Client: The target is an Lrp/AsnC family transcriptional regulator from Mycetohabitans: MELAEAIRLSPAQTLRRHRRLEELGLIKRYEARLNAPQLGIGVVAFIHVTVERGHIHNMARFRELVAELAQIQECFSVTGDIDYVLKVVARDLKALSAFLLDTLQIPGVSKVRSSVCLDEIKCTSALPLEL

The starting antibody Fv, with heavy (HC) and light (LC) chains each numbered sequentially, is: VH: DVQLQESGPSLVKPSQTLSLTCSVTGDSIEFGRSSWIRKFPGNRLEYMGYVVEKGKPYYNPSLKSRISITRDTSKNQYYLDLNSVTTEDTATYYCANRFDSYWGQGTLVTVSA VL: DIVLTQSPATLSVTPGNSVSLSCRASQSIDRWLHWYQQKSHESPRLLIKYANQRGSGIPSRFSGSGSGTDFTLSINSVETEDFGMYFCQQADIKLSTFGGGTKLEIK

Predicted starting complex, target first:
């Protein structure tokens, strides 16, 4: 009801459009957005990782580590001087420091730089459907 | 800062289930691996398995049908259950945080009739 | 799958001398190898992570080297507190394995 009113579709029209998106494979999954501070997550940071040049072809274990650790919310291979950008959560700065200095310092990683988030200005997973 | 402490019985009879608890302070178990390792008489170490976020375990194949590792993040504890024990399961059992490399003090469990 | 062979099994040394302990992997593990020290009635203590990175609070007399299949833990000027067991651990795959250990004892 509320979604249909927001986009001016009937409830039945809204359901048919959702099913069509699912059938086409355009909807990958559904997620709820949680209150991070109430869950004990006090810090969000973006981590820039530079790979040793001799390891550029042997970072499969880094990717496995990324997949295994819930602290790592997002990881992208990027262009430029930095090889990967990670979005990481932690309870506090001490925990973030331990992650940066111990957990992330694995073979193949030459440099790690962090940018701690001060304020979340905008965060959405909604894709613009009409460009 | 991080401390791990094993607790449970020191003596278990053959064919019973060995149940141990690891209590963790100074860090949350929510975000990392929670593992169990044992040391046999004669100083041989065996990695038993671990559990990660949302209770997705990985077990040593030699133990797979007998082992269960679970956790309770609200208590910051995790658990080992080893079914159908024999005298060959006599060992010192350690819990560990694999990435921070902190180990508990270990608890000796003897399996004897 | 991956077997770690430590040698020697026992190493006797006079305090003040330097020693090297060997760990050999049955297949390449890059630098995914840790070294632990375990003294009597204590839990294992991480000495070296990833072949050559000293753990927190580890004295500089401990150092690690190697990559691939052959790894060495070096102790410069052994002190009396260094006697005990030393283990290598392969940390490359989800199922970790340990070497058989080297006992470092007073000569």
């Amino acid at each position: 009801m509320e979604l249909a009113e927001a986009i001016r579709l009937s409830p039945a029209q809204t359901l048919r459009r959702h099913r069509r998106l699912e059938e086409l494979g355009l909807i990958k999954r559904y997620e709820a957005r949680l209150n991070a501070p109430q869950l004990g997550i006090g810090v969000v940071a973006f981590i820039h990782v530079t790979v040793e040049r001799g390891h550029i072809h042997n970072m499969a274990r880094f990717r496995e580590l990324v997949a295994e650790l819930a602290q790592i919310q997002e990881c992208f291979s990027v262009t430029g001087d930095i090889d990967y950008v990670l979005k990481v959560v932690a309870r506090d700065l001490k925990a973030l420091s331990a992650f940066l200095l111990d957990t992330l310092q694995i073979p193949g990683v030459s440099k790690v730089r962090s940018s701690v988030c001060l304020d979340e200005i905008k965060c959405t997973s909604a894709l613009p459907l009409e460009l | 800062d991080v401390q791990l402490q094993e607790s449970g019985p020191s003596l278990v009879k053959p064919s019973q289930t060995l149940s141990l608890t690891c209590s963790v302070t100074g860090d949350s178990i929510e975000f990392g691996r929670s593992s169990w390792i044992r040391k046999f008489p004669g100083n041989r170490l065996e990695y038993m398995g671990y559990v990660v976020e949302k209770g997705k375990p990985y077990y040593n194949p030699s133990l797979k049908s007998r082992i269960s590792i679970t956790r309770d993040t609200s208590k910051n504890q995790y658990y080992l259950d080893l079914n159908s024990v024999t005298t060959e399961d006599t060992a010192t059992y350690y819990c560990a945080n694999r990435f921070d490399s902190y180990w508990g003090q270990g608890t000796l469990v003897t399996v004897s009739a | 799958d991956i077997v770690l062979t430590q040698s020697p099994a026992t190493l006797s040394v006079t305090p003040g001398n330097s020693v090297s302990l060997s760990c050999r992997a049955s297949q390449s593990i890059d630098r995914w190898l840790h070294w632990y020290q375990q003294k009597s009635h204590e839990s294992p203590r991480l000495l070296i992570k990833y072949a050559n990175q000293r753990g927190s609070g580890i004295p500089s007399r401990f150092s690690g080297s190697g990559s691939g299949t052959d790894f060495t833990l070096s102790i410069n000027s052994v002190e009396t507190e260094d006697f005990g067991m030393y283990f290598c651990q392969q940390a490359d795959i989800k199922l970790s394995t340990f070497g058989g250990g080297t006992k470092l004892e007073i000569k």

Consultant: All structures and binding changes here are computed from predicted interfaces rather than measured.

Client: What happens with methionine in place of HC Gly32 and glutamate in place of HC Phe99?

Consultant: The pair is predicted to weaken binding sharply, leaving no reliable complex. Gly32 only grazes the target's Leu69, while Phe99 rests against its Leu65, Leu69 and Thr103. A charge probably suits that greasy patch poorly, though methionine could also crowd the interface.

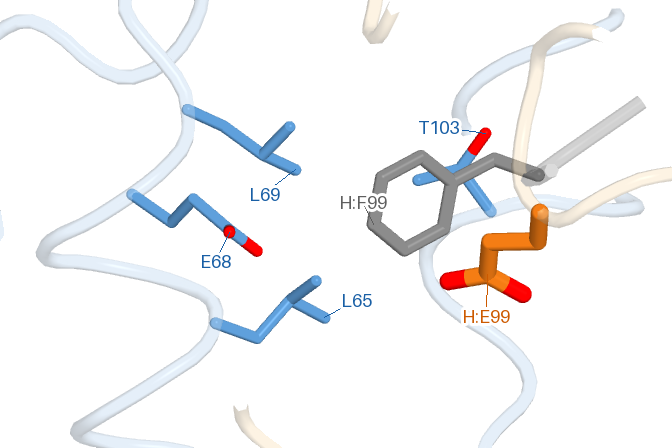
Glutamate in place of HC Phe99, overlaid on the earlier pose near target Leu65, Leu69 and Thr103, with the old side chain gray, the new orange and the target blue. Each close-up shows one of several predicted models, with close polar atoms joined by dashes; the discussion ignores those that don't recur across predictions.

Client: And serine in place of HC Tyr50, with isoleucine in place of LC Tyr50?

Consultant: This mutant badly underperforms in silico, with no dependable pose. The HC tyrosine hydrogen-bonds to the target's Glu68, and the LC tyrosine lies against its Gln105, Ile106 and Pro107. Either ring could be the costly loss.

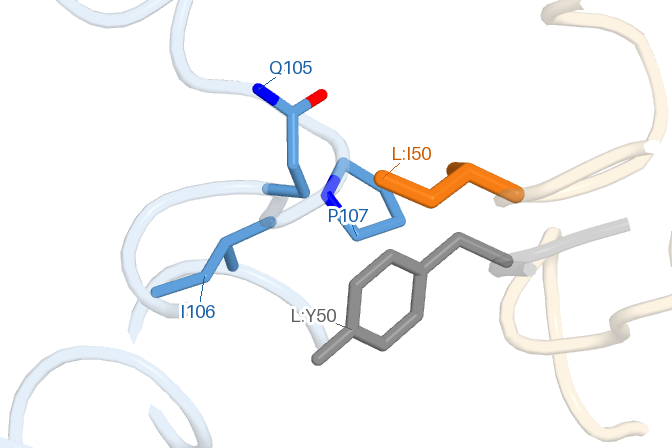
Isoleucine in place of LC Tyr50, beside target Gln105, Ile106 and Pro107.

Client: What about tyrosine in place of HC Phe99 and methionine in place of LC Trp32?

Consultant: These are predicted to diminish binding greatly, and the placement becomes uncertain. Tyrosine may push a hydroxyl toward the target's leucines, while methionine lacks the flat face that Trp32 presents to its Arg61, Ile106 and Pro107.

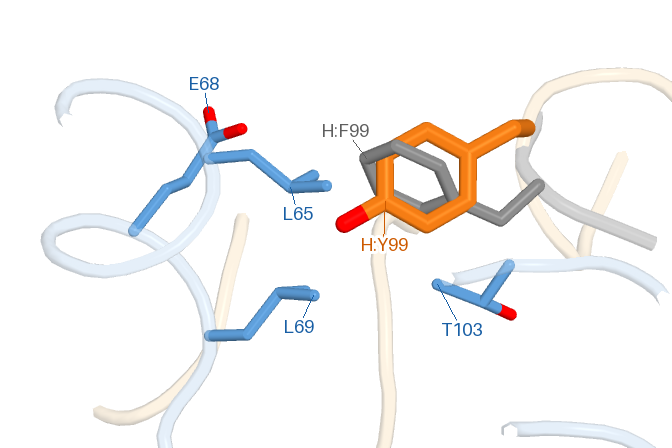
Tyrosine in place of HC Phe99, overlaid on the earlier pose near target Leu65, Leu69 and Thr103.

Client: Glutamine in place of HC Ser28, plus isoleucine in place of HC Glu53?

Consultant: Predicted binding is essentially unchanged. Glutamine loses serine's hydrogen bond to the target's Arg91, and isoleucine touches its Ala70 as glutamate does. LC Asp30 also loses a hydrogen bond to target His55, so neither bond looks essential. The starting sequence remains the working design.

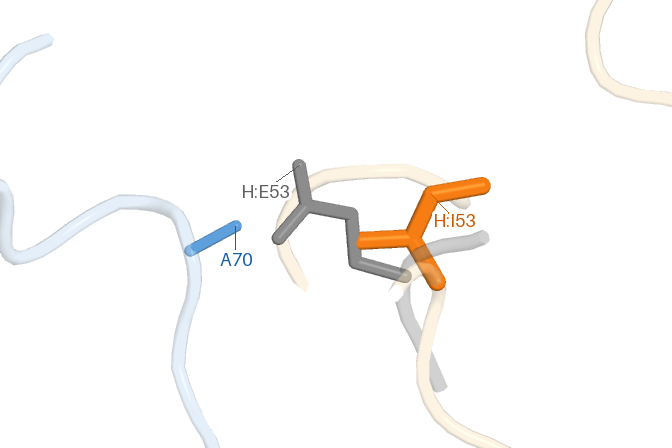
Isoleucine in place of HC Glu53, beside target Ala70.

Client: How about isoleucine in place of HC Asp100 and serine in place of LC Tyr50?

Consultant: The mutant underperforms heavily in silico and finds no convincing pose. Asp100 has no consistent target contact, whereas serine is too small to cover the target's Gln105 to Pro107 as tyrosine does. That seems the likelier cause, although Asp100 might support its own loop.

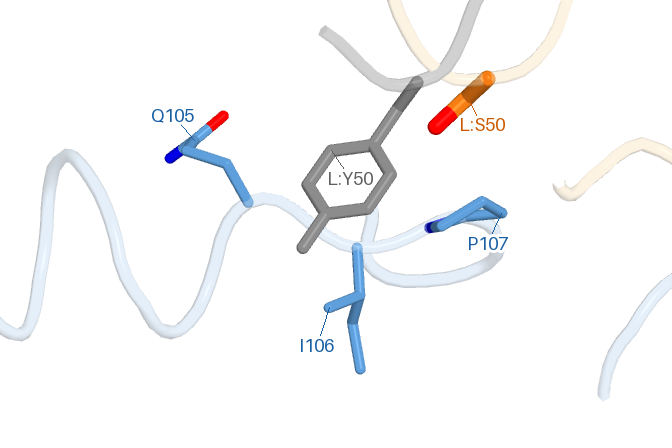
Serine in place of LC Tyr50, near target Gln105, Ile106 and Pro107.

Client: Tyrosine in place of LC Lys49, alone?

Consultant: That is predicted to weaken binding severely, with no trustworthy complex. This framework lysine forms a salt bridge with the target's Asp102. Tyrosine is neutral and bulkier, so lost charge pairing, crowding or both may be responsible.

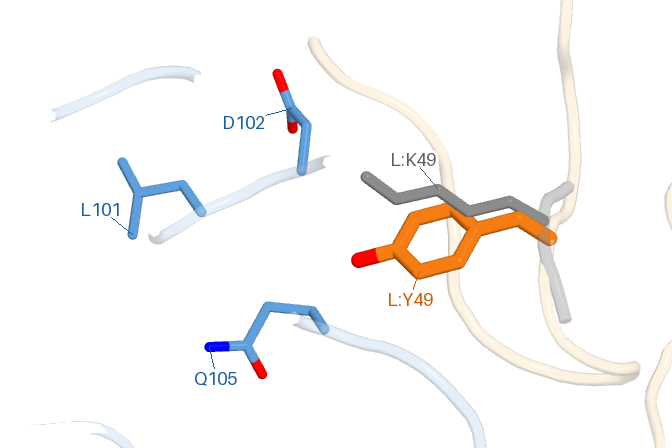
Tyrosine in place of LC Lys49, overlaid on the earlier pose near target Leu101, Asp102 and Gln105.

Client: And that same edit with methionine in place of LC Arg31?

Consultant: Again it is predicted to diminish binding steeply, and the pose is unresolved. Arg31 pairs with the target's Glu52 and touches its Pro107. Methionine cannot form that salt bridge, but the tyrosine alone is damaging enough to mask its effect.

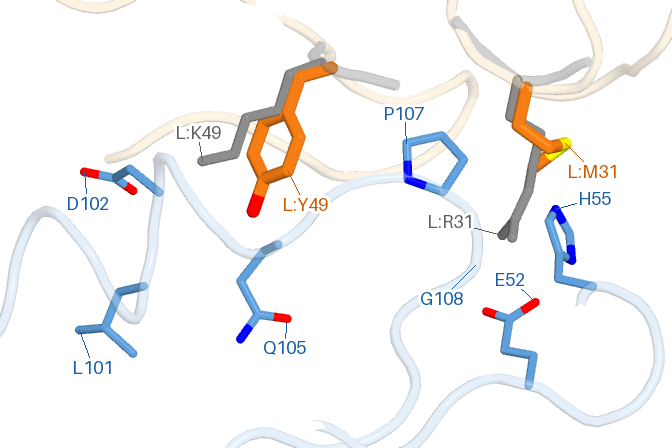
Tyrosine in place of LC Lys49 and methionine in place of LC Arg31, overlaid on the earlier pose near target Glu52, Asp102 and Pro107.

Client: What of proline in place of HC Glu30 and phenylalanine in place of LC Trp32?

Consultant: Together they are predicted to strengthen binding, and both enter the working design. Proline gives up a salt bridge to the target's Arg91, and phenylalanine keeps contact with its Arg61 and Pro107 but not Ile106. HC Glu53 gains a hydrogen bond to the target's Ala70 backbone, while HC Phe99 leaves target Thr103. A stiffer loop or a better-fitting ring might help, but the contacts don't say which.

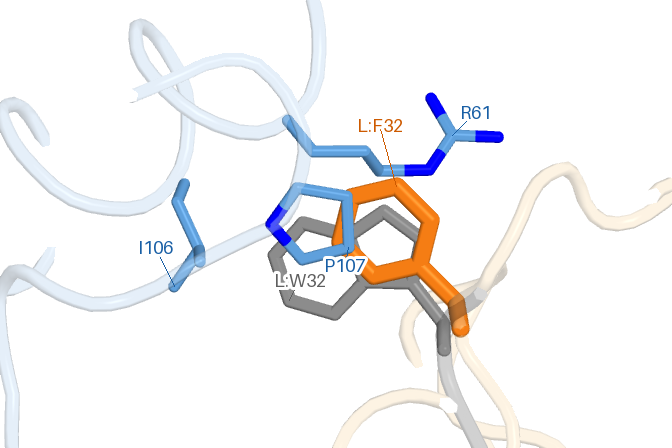
Phenylalanine in place of LC Trp32, beside target Arg61, Ile106 and Pro107.

Client: Then isoleucine in place of LC Phe32?

Consultant: It underperforms in silico by a wide margin. Isoleucine loses the target's Arg61 and only brushes its Pro107. LC Gln53 and LC Asp92 also lose hydrogen bonds, to target Gln105 and Arg61, despite some new HC contacts. A flat ring apparently spans this site better than a branched chain.

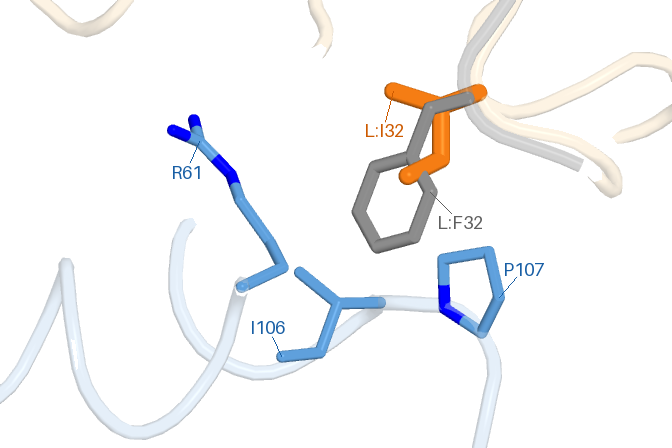
Isoleucine in place of LC Phe32, near target Arg61, Ile106 and Pro107.

Client: Tryptophan in place of LC Asp30?

Consultant: This is predicted to weaken binding drastically, and no credible pose emerges. Aspartate hydrogen-bonds to the target's His55. Since an earlier mutant loses that bond with little effect, tryptophan's bulk is the more plausible problem.

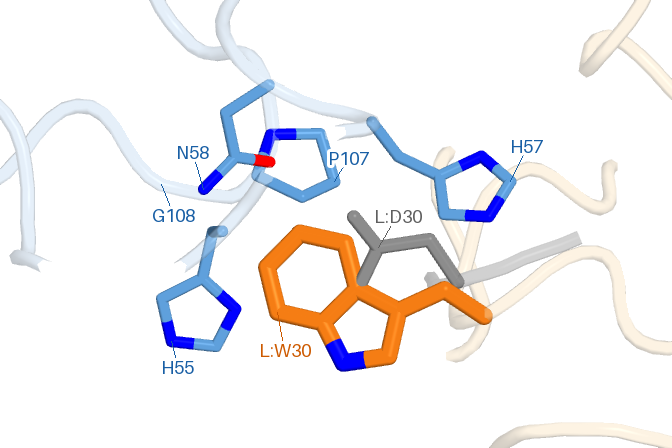
Tryptophan in place of LC Asp30, near target His55, Asn58 and Pro107.

Client: Histidine in place of HC Phe31, with arginine in place of HC Glu53?

Consultant: The combination is predicted to diminish binding. Phe31 lies against the target's Gln71 and Thr103; histidine hydrogen-bonds to Gln71 but loses Thr103. Arginine still touches target Ala70, without glutamate's backbone hydrogen bond. The new polar contact apparently fails to offset those losses.

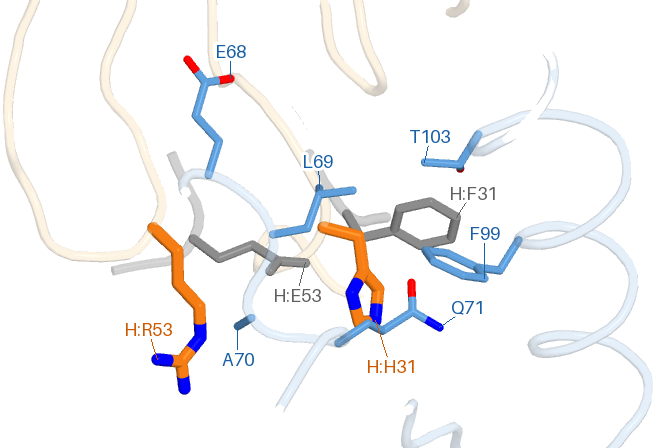
Arginine in place of HC Glu53 and histidine in place of HC Phe31, near target Ala70, Gln71 and Thr103.

Client: And arginine in place of both HC Ile29 and LC Asp30?

Consultant: The mutant underperforms in silico. The HC arginine loses isoleucine's faint contact with the target's Arg91. The LC arginine trades target His55 for hydrogen bonds to Asn58, while LC Asp92 loses its backbone bond to target Arg61. Added positive charge near the target's arginines might hurt, but neither edit is isolated.

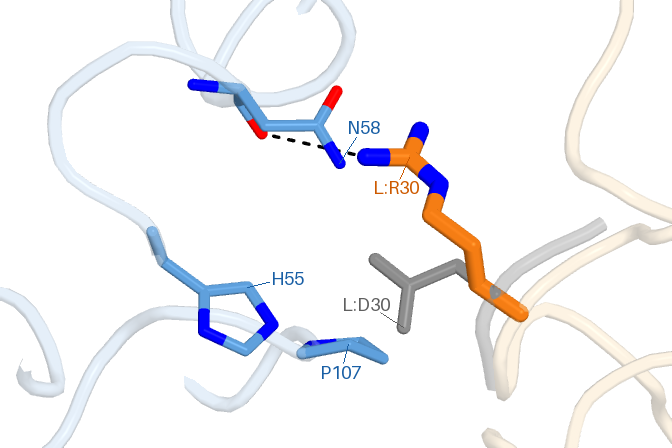
Arginine in place of LC Asp30, near target His55, Asn58 and Pro107.

Client: What about glutamate in place of HC Arg98 and methionine in place of LC Lys94?

Consultant: They are predicted to weaken binding markedly, leaving the docking uncertain. Arg98 forms a salt bridge with the target's Asp102, and Lys94 with its Glu64. One edit reverses a charge and the other removes one, probably spoiling the match to these acids.

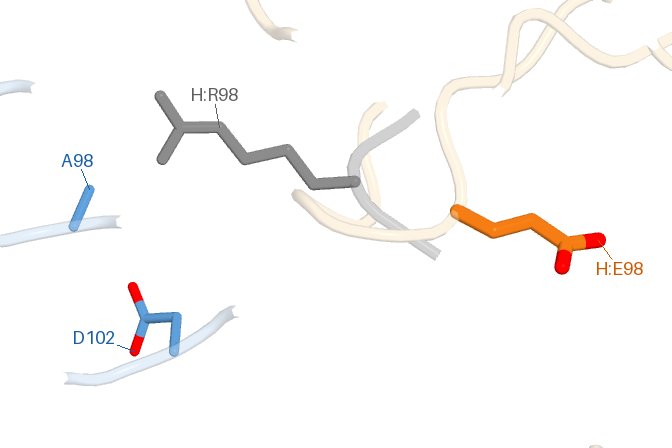
Glutamate in place of HC Arg98, near target Ala98 and Asp102.

Client: Leucine in place of LC Asp92?

Consultant: It performs about the same in silico and is not kept. Aspartate's salt bridge and backbone hydrogen bond to the target's Arg61 give way to glancing contacts with its Arg61 and Glu64, and HC Pro30 now meets target Gln71. Exposed salt bridges compete with water, which may make this one dispensable.

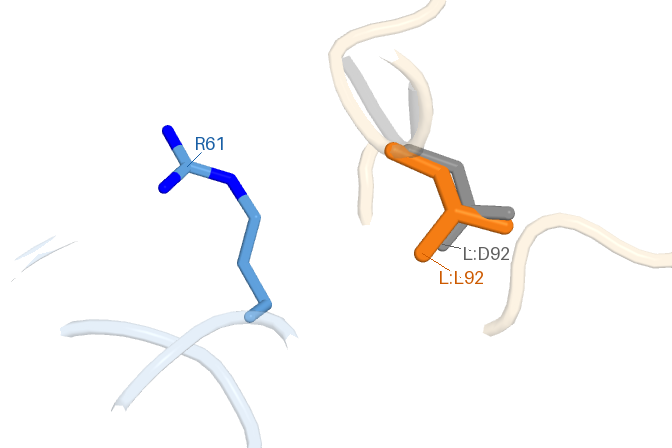
Leucine in place of LC Asp92, beside target Arg61.

Client: Asparagine in place of HC Arg33, together with isoleucine in place of LC Phe32?

Consultant: This pair is predicted to diminish binding substantially, with no settled pose. Asparagine cannot reproduce arginine's salt bridge to the target's Glu68. But losing the ring against its Arg61 and Pro107 is already costly alone, so asparagine's share is unclear.

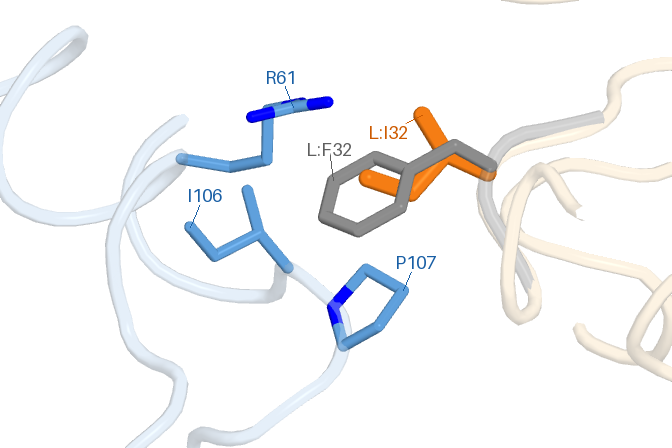
Isoleucine in place of LC Phe32, overlaid on the earlier pose near target Arg61, Ile106 and Pro107.

Client: And glutamine in place of HC Arg33, with serine in place of HC Glu53?

Consultant: That underperforms in silico. Glutamine merely skims the target's Glu68 and Leu69, although serine hydrogen-bonds to the backbone of its Glu68 and Ala70. HC Arg98 ends up near the like-charged target Arg61, and LC Gln53 loses its bond to target Gln105. The missing salt bridge plausibly contributes.

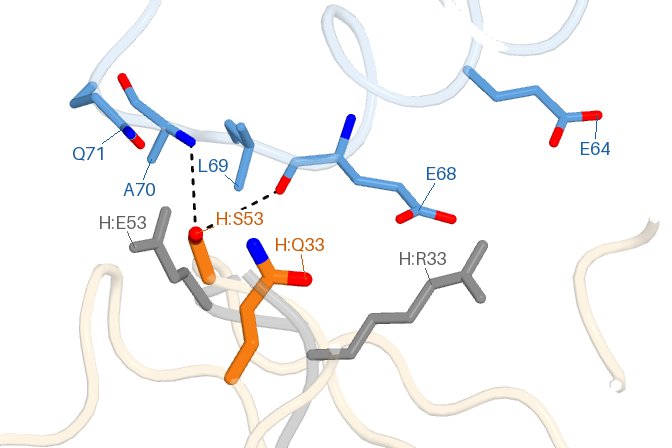
Serine in place of HC Glu53 and glutamine in place of HC Arg33, near target Glu68, Leu69 and Ala70.

Client: Threonine in place of LC Ile93?

Consultant: This edit is predicted to boost binding and joins the working design. Isoleucine hardly reaches the target's Arg61, and threonine makes no lasting contact, while HC Tyr50 gains packing against target Glu68. A smaller, polar residue may let the loop settle better, but the contacts offer no direct explanation.

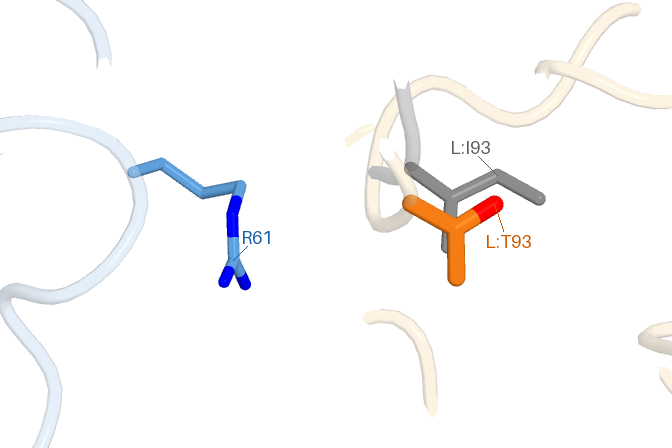
Threonine in place of LC Ile93, near target Arg61.

Client: Which design is best overall?

Consultant: The one carrying HC Pro30, LC Phe32 and LC Thr93. It far outperforms the start in silico, with moderate confidence in its interface. Its sequence is: VH: DVQLQESGPSLVKPSQTLSLTCSVTGDSIPFGRSSWIRKFPGNRLEYMGYVVEKGKPYYNPSLKSRISITRDTSKNQYYLDLNSVTTEDTATYYCANRFDSYWGQGTLVTVSA VL: DIVLTQSPATLSVTPGNSVSLSCRASQSIDRFLHWYQQKSHESPRLLIKYANQRGSGIPSRFSGSGSGTDFTLSINSVETEDFGMYFCQQADTKLSTFGGGTKLEIK

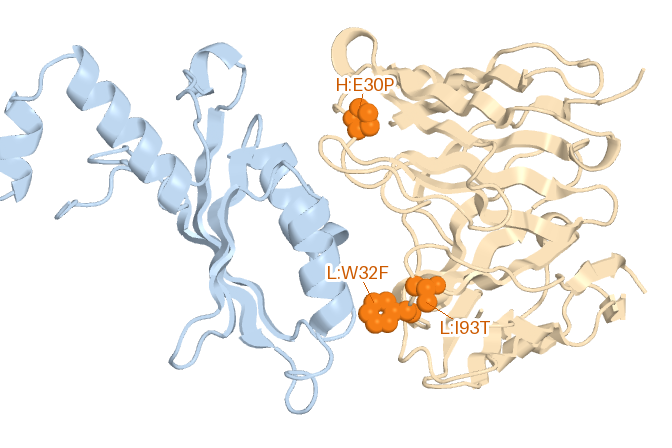
The final complex, with the target pale blue, the binder pale orange and the changed side chains as orange spheres.

Client: So what does this target want from a binder?

Consultant: The predictions favor positive side chains facing its acids: LC Lys49 and HC Arg98 at Asp102, HC Arg33 and LC Lys94 at Glu64 and Glu68, and possibly LC Arg31 at Glu52. They also favor aromatic rings: LC Phe32 against the target's Arg61 and Pro107, LC Tyr50 along its Gln105 to Pro107, HC Phe99 on its Leu65 and Leu69, and HC Tyr50 at its Glu68. Of these positions, only LC 32 and 49 are tested singly, so the rest are less certain.

Threonine is preferred over isoleucine at LC 93, while bonds to the target's Arg91 and the LC Asp92 salt bridge appear optional. The predictions argue against losing the ring at LC 32, adding tryptophan's bulk at LC 30, or removing the positive charges that face the target's acids.